Researcher: The surface this nanobody covers is a stretch of β-strands and adjoining loops on a Bacillus cereus protein, the two component regulator three Y domain-containing protein, of which we may have just one domain.

The target sequence is: MSVYAKDADSKAQQESMKTNIFQVKTSEKVTSVDITRDIETPKVGQGITFTGKAEGSSQPVYQFWVKEDGKWRMAQDYSKTNVFKYTLNKNGEYNVSVYAKDADSKAQQESMKVQVLTIR

The starting nanobody is: EVQLQASGGGFVQPGGSLRLSCAASGYDFKDYASGWFRQAPGKEREFVSAISDSGGGSTYYADSVKGRFTISRDNSKNTVYLQMNSLRAEDTATYYCAPLRRLFPDGDVLVYDYWGQGTQVTVSS

Modeller: The strands present target Q63, W65, K67, W72, Y99, M112 and V114, mostly to the binder's CDR3, while CDR1 and CDR2 meet the target loop from K106 to Q109. Numbering is sequential along each chain, not an antibody scheme. All structures and binding effects here come from computation, not from experiment.

Researcher: What does F104L do in CDR3?

Modeller: The mutant is less likely to bind, by the model. F104 rests against target W65 and W72, and with leucine there is no reliable placement of the binder. A flat aromatic ring probably suits those tryptophans better than a smaller, branched chain.

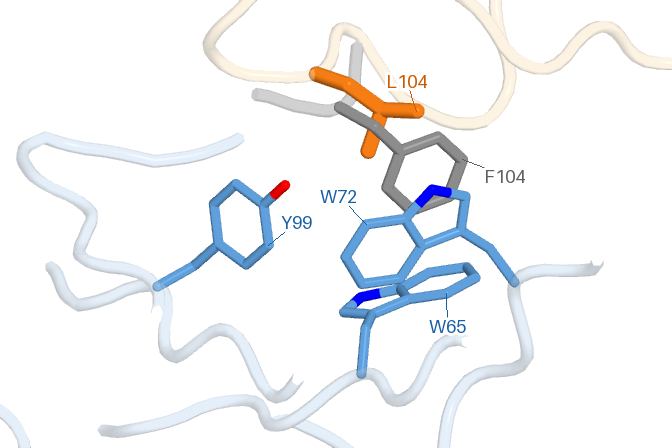
F104L, laid onto the parent's pose near target W65, W72 and Y99, with the old side chain gray, the new one orange and target residues blue. Here and below, any dashes link polar atoms that lie close in one sampled model; only those that persist from model to model count as bonds in the text.

Researcher: And Y32N in CDR1?

Modeller: Predicted binding is about as likely as before. Y32 only grazes target Q108, and asparagine grazes Q108 and M17, so little seems to depend on this ring. The parent keeps its tyrosine.

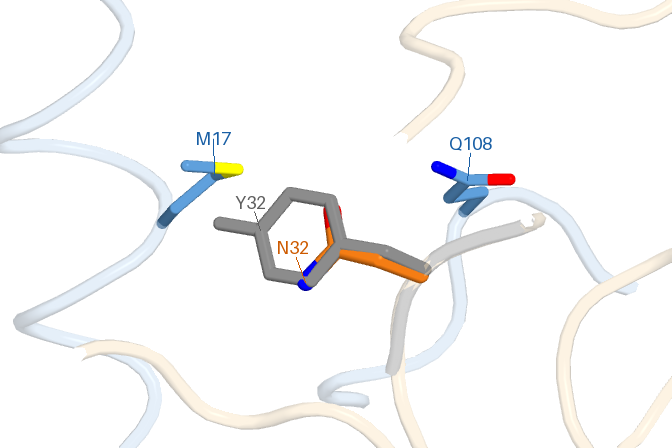
Y32N near target M17 and Q108, with the old binder laid onto the new pose.

Researcher: What about its neighbour, D31Y?

Modeller: The model makes this mutant more likely to bind, and it becomes the parent. Both side chains lie against target K106. A ring could cover more of the lysine's hydrocarbon stem, but the contacts themselves do not explain the gain.

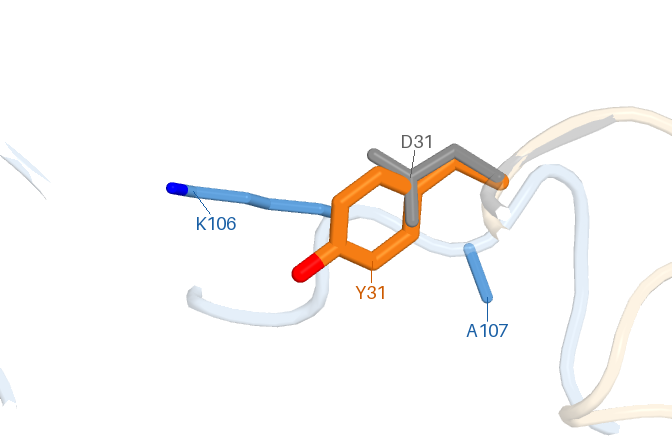
D31Y near target K106 and A107, with the old binder laid onto the new pose.

Researcher: Suppose that parent takes G26E/F104L.

Modeller: Binding becomes far less likely in the model, which finds no trustworthy pose, so neither substitution stays. G26 in CDR1 has no lasting target contact, whereas F104 sits on the two tryptophans. F104L is harmful alone and is the likelier cause, though the glutamate may add to it.

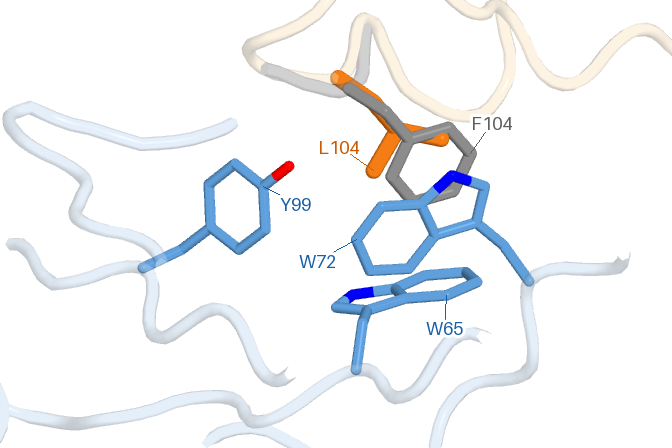
F104L from this pair, laid onto the parent's pose beside target W65, W72 and Y99.

Researcher: How does R102Y/D106F fare in CDR3?

Modeller: It is less likely to bind, by the model, and is dropped. Y102 keeps the arginine's hydrogen bond to target Q63 and its contact with W65 and Y99, but loses the bonds to Q109 and the Q108 backbone. F106 gives up a salt bridge to target K67 and a hydrogen bond to W72, lying against V114 and V116 instead. The pose moves, binder L110 leaves W65, and binder D108 gains a hydrogen bond to W72. The lost polar contacts may matter, but the two substitutions cannot be separated.

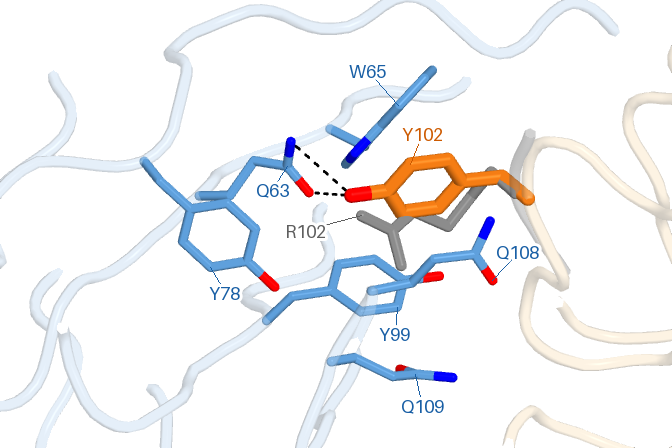
R102Y among target Q63, W65, Y78, Y99, Q108 and Q109.

Researcher: What comes of G26K/D28T/A33F in CDR1?

Modeller: The predicted chance of binding hardly moves, and the parent stands. Positions 26 and 28 have no persistent target contact before or after. F33 keeps the backbone hydrogen bond to target Q108 and adds contact with Q109, so a ring fits here without evident benefit.

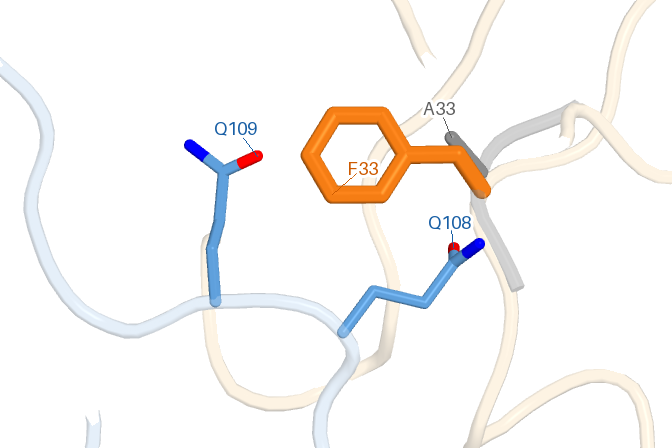
A33F beside target Q108 and Q109.

Researcher: And R102K/L110K/D113A, all in CDR3?

Modeller: This one is more likely to bind, by the model, and all three carry forward. K102 still bonds to target Q63 and lies along W65 and Y99, though the bonds to Q108 and Q109 go. K110 touches W65 as leucine does, and position 113 stays clear of the target. Binder P105 gains contact with target S97. Lysine can suit aromatic surfaces, laying its stem along a ring with its charge exposed, but no single substitution can be credited.

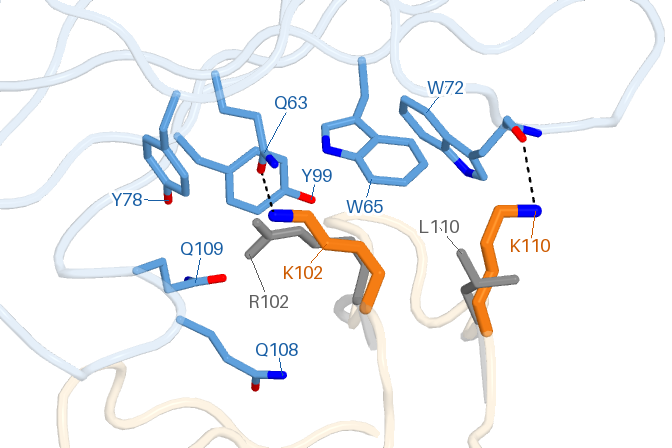
R102K and L110K with target Q63, W65, W72, Y78, Y99, Q108 and Q109.

Researcher: What happens with P105A?

Modeller: The model rates it far less likely to bind and cannot settle on a pose. P105 nestles among target W72, S97, M112 and V114. Proline probably both fills that largely nonpolar hollow and stiffens CDR3, and alanine does less of each. The proline stays.

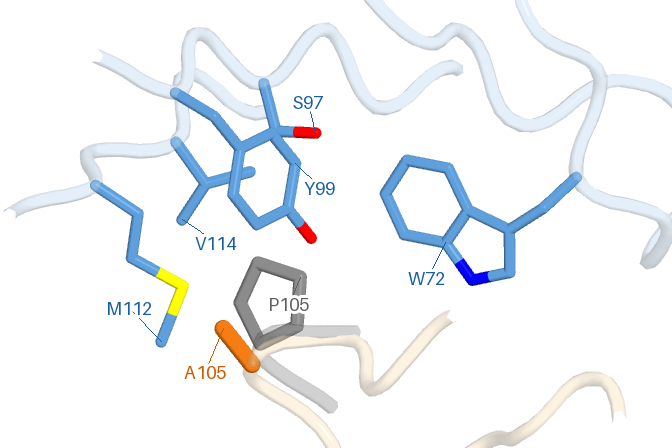
P105A, laid onto the parent's pose among target W72, S97, Y99, M112 and V114.

Researcher: How about D53P/G56D in CDR2?

Modeller: Predicted binding becomes more likely, making this the new parent. D53 touches target A107 and Q108 and bonds to the Q108 backbone, whereas proline rests on Q109. D56 forms a hydrogen bond to Q109, which glycine only brushes, and the binder's framework Y60 reaches target M112. The pair may seat CDR2 better against the target loop.

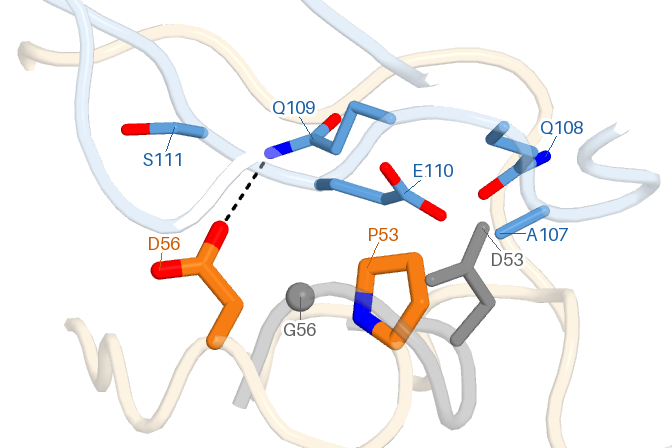
D53P and G56D beside target A107, Q108, Q109, E110 and S111.

Researcher: What of D56S/G57S/K102R?

Modeller: By the model, the mutant is far less likely to bind, and it is set aside. S56 loses the bond to target Q109, and S57 makes a glancing new contact with target E110. R102 has the same partners as lysine, but the pose shifts and binder K110 leaves W65. These changes do not readily explain so large a drop.

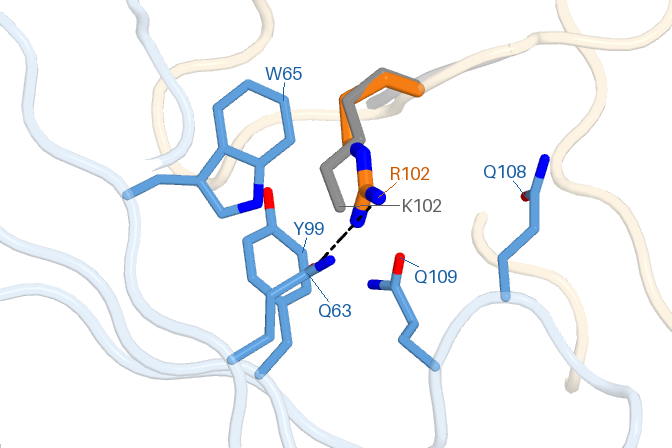
K102R near target Q63, W65, Y99, Q108 and Q109, with the old binder laid onto the new pose.

Researcher: And Y31L/D56E?

Modeller: The modelled likelihood of binding falls, so the parent is unchanged. L31 preserves tyrosine's contacts with target K106 and A107 and its backbone-to-backbone hydrogen bond with Q108. E56 loses the bond to Q109, perhaps because it is one carbon longer. That is the visible loss, though leucine may contribute.

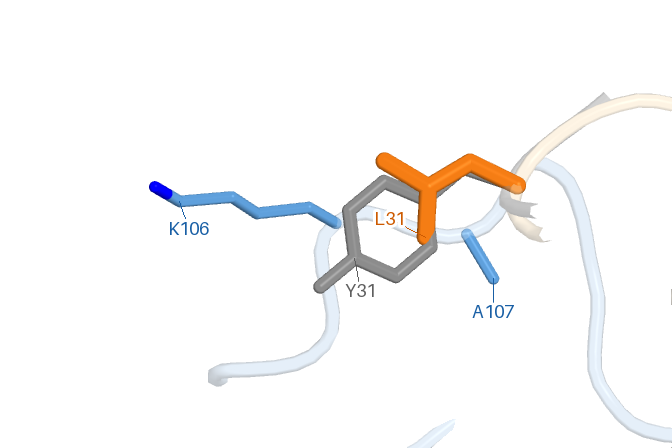
Y31L beside target K106 and A107.

Researcher: What does L100F/F104W give in CDR3?

Modeller: A mutant far less likely to bind, by the model, with no dependable pose, and it is discarded. In the parent, L100 bonds through its backbone to target Q108, and F104 meets W65 and W72. Either larger side chain could crowd the loop out of position.

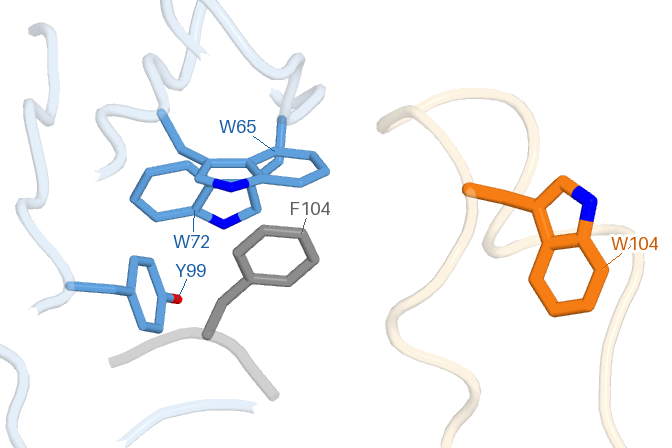
F104W, laid onto the parent's pose beside target W65, W72 and Y99.

Researcher: And P105G/D108S/Y112Q in the same loop?

Modeller: Binding is predicted to be far less likely, the placement is uncertain, and the parent is retained. Glycine removes the proline from its hollow, serine removes binder D108's charge from beside target K67 and W72, and glutamine replaces a tyrosine that only skims target Q108. Given P105A, losing proline could be enough.

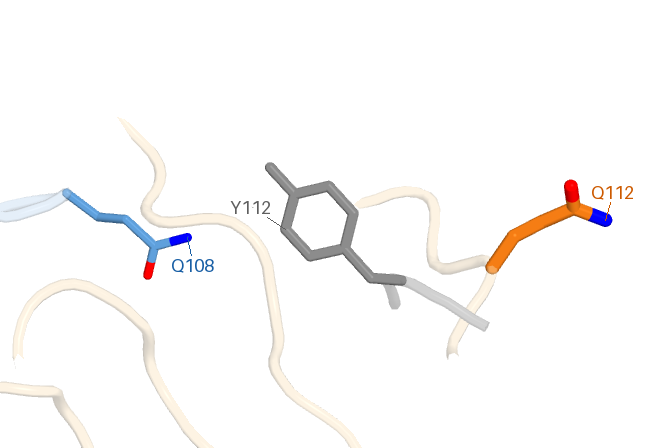
Y112Q, laid onto the parent's pose near target Q108.

Researcher: What is the effect of A33N/S52G, in CDR1 and CDR2?

Modeller: The model finds it more likely to bind, and both substitutions are kept. N33 retains the backbone bond to target Q108 and adds side-chain hydrogen bonds to Q108 and Q109, plausibly because amides pair well with one another. Position 52 brushes Q109 either way. As the pose adjusts, binder P53 meets target A107 and binder L103 meets target M112. D56 loses its bond to Q109, so that bond appears dispensable here.

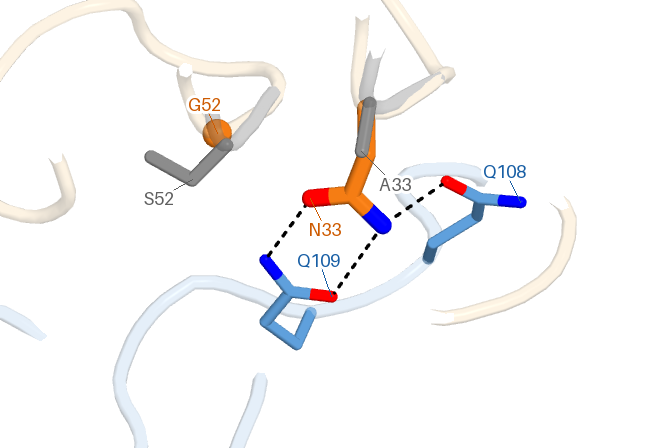
A33N and S52G beside target Q108 and Q109.

Researcher: How does S58M/D106I compare?

Modeller: It is about as likely to bind as the parent, by the model, and is not adopted. M58 in CDR2 lies against target Q109 and M112, where serine only grazes M112. I106 trades the K67 salt bridge and W72 hydrogen bond for nonpolar contact with target W72 and V114. The pose shifts, binder P105 leaves W72 for target K113, and binder D108 bonds to W72. Gains and losses may cancel.

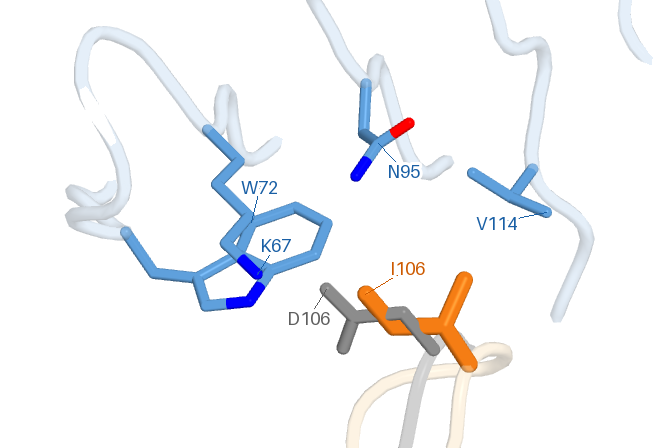
D106I near target K67, W72, N95 and V114, with the old binder laid onto the new pose.

Researcher: What about Y31F/F104T/D106F?

Modeller: Its predicted chance of binding is far lower, with no credible pose, and the parent remains. F31 removes only a hydroxyl near target K106 and A107, but T104 takes the ring away from the tryptophans and F106 cannot pair with K67. Given F104L, position 104 is a reasonable suspect.

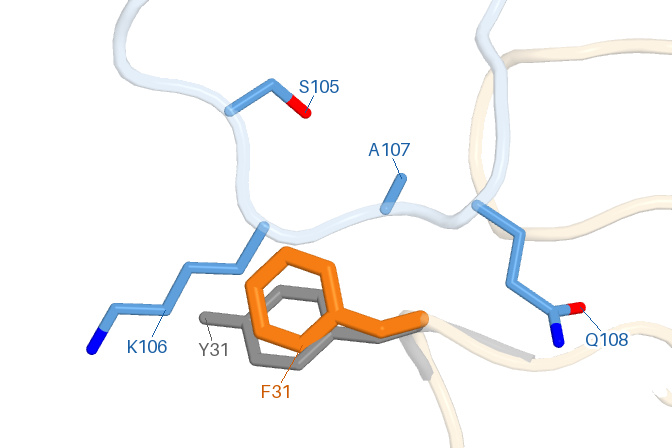
Y31F, laid onto the parent's pose near target S105, K106, A107 and Q108.

Researcher: And Y31D/G52D/A113D?

Modeller: This mutant is more likely to bind, by the model, and becomes the parent. D31 keeps tyrosine's contacts with target K106, A107 and the Q108 backbone. D52 still only brushes Q109, and D113 makes no lasting contact. Added negative charge might suit the target's lysines, but the contacts leave the gain unexplained. Positions 31 and 113 are back to their starting residues, so their earlier substitutions are not needed in this setting.

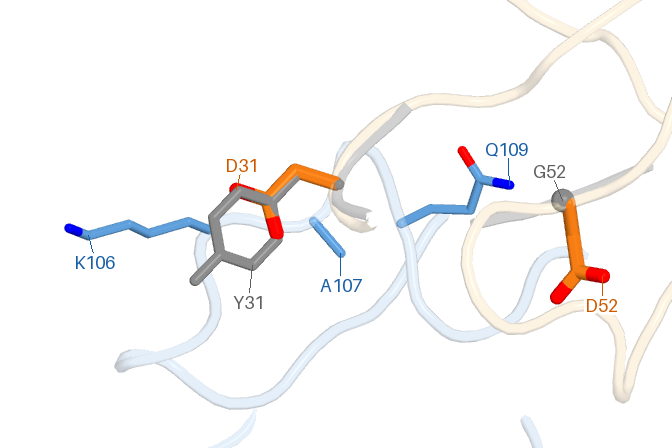
Y31D and G52D beside target K106, A107 and Q109.

Researcher: Which design is best overall?

Modeller: That one, which differs from the start by A33N/S52D/D53P/G56D/R102K/L110K. The model places it confidently and finds it far more likely to bind than the starting nanobody.

Its sequence is: EVQLQASGGGFVQPGGSLRLSCAASGYDFKDYNSGWFRQAPGKEREFVSAIDPSGDGSTYYADSVKGRFTISRDNSKNTVYLQMNSLRAEDTATYYCAPLRKLFPDGDVKVYDYWGQGTQVTVSS

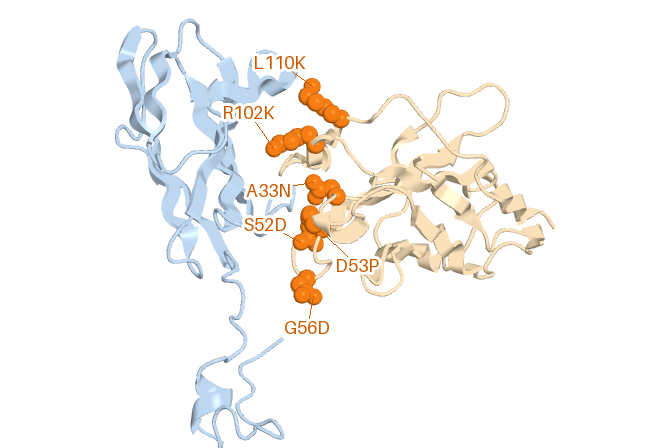
The final complex, with the target pale blue, the binder pale orange and side chains that differ from the start as orange spheres.

Researcher: So what does this target want from a binder?

Modeller: The predictions most clearly favor binder F104 against target W65 and W72, and P105 among W72, S97, M112 and V114. Around them, they favor long, basic side chains on the aromatic surface, with K102 reaching Q63 and K110 lying on W65. Binder D106 and D108 pair with target K67 and W72, although isoleucine at 106 is tolerated alongside S58M.

On the target loop, the favored design holds Q108 through the backbone of binder residues 31, 33, 100 and 101, with an amide at 33 bonding to Q108 and Q109 and a proline at 53 against A107. Position 31 accepts aspartate or tyrosine, depending on its surroundings. Many of these preferences rest on combined substitutions and are tentative. What the predictions most consistently disfavor is replacing F104 or P105: every mutant that changes either is less likely to bind and loses a reliable pose.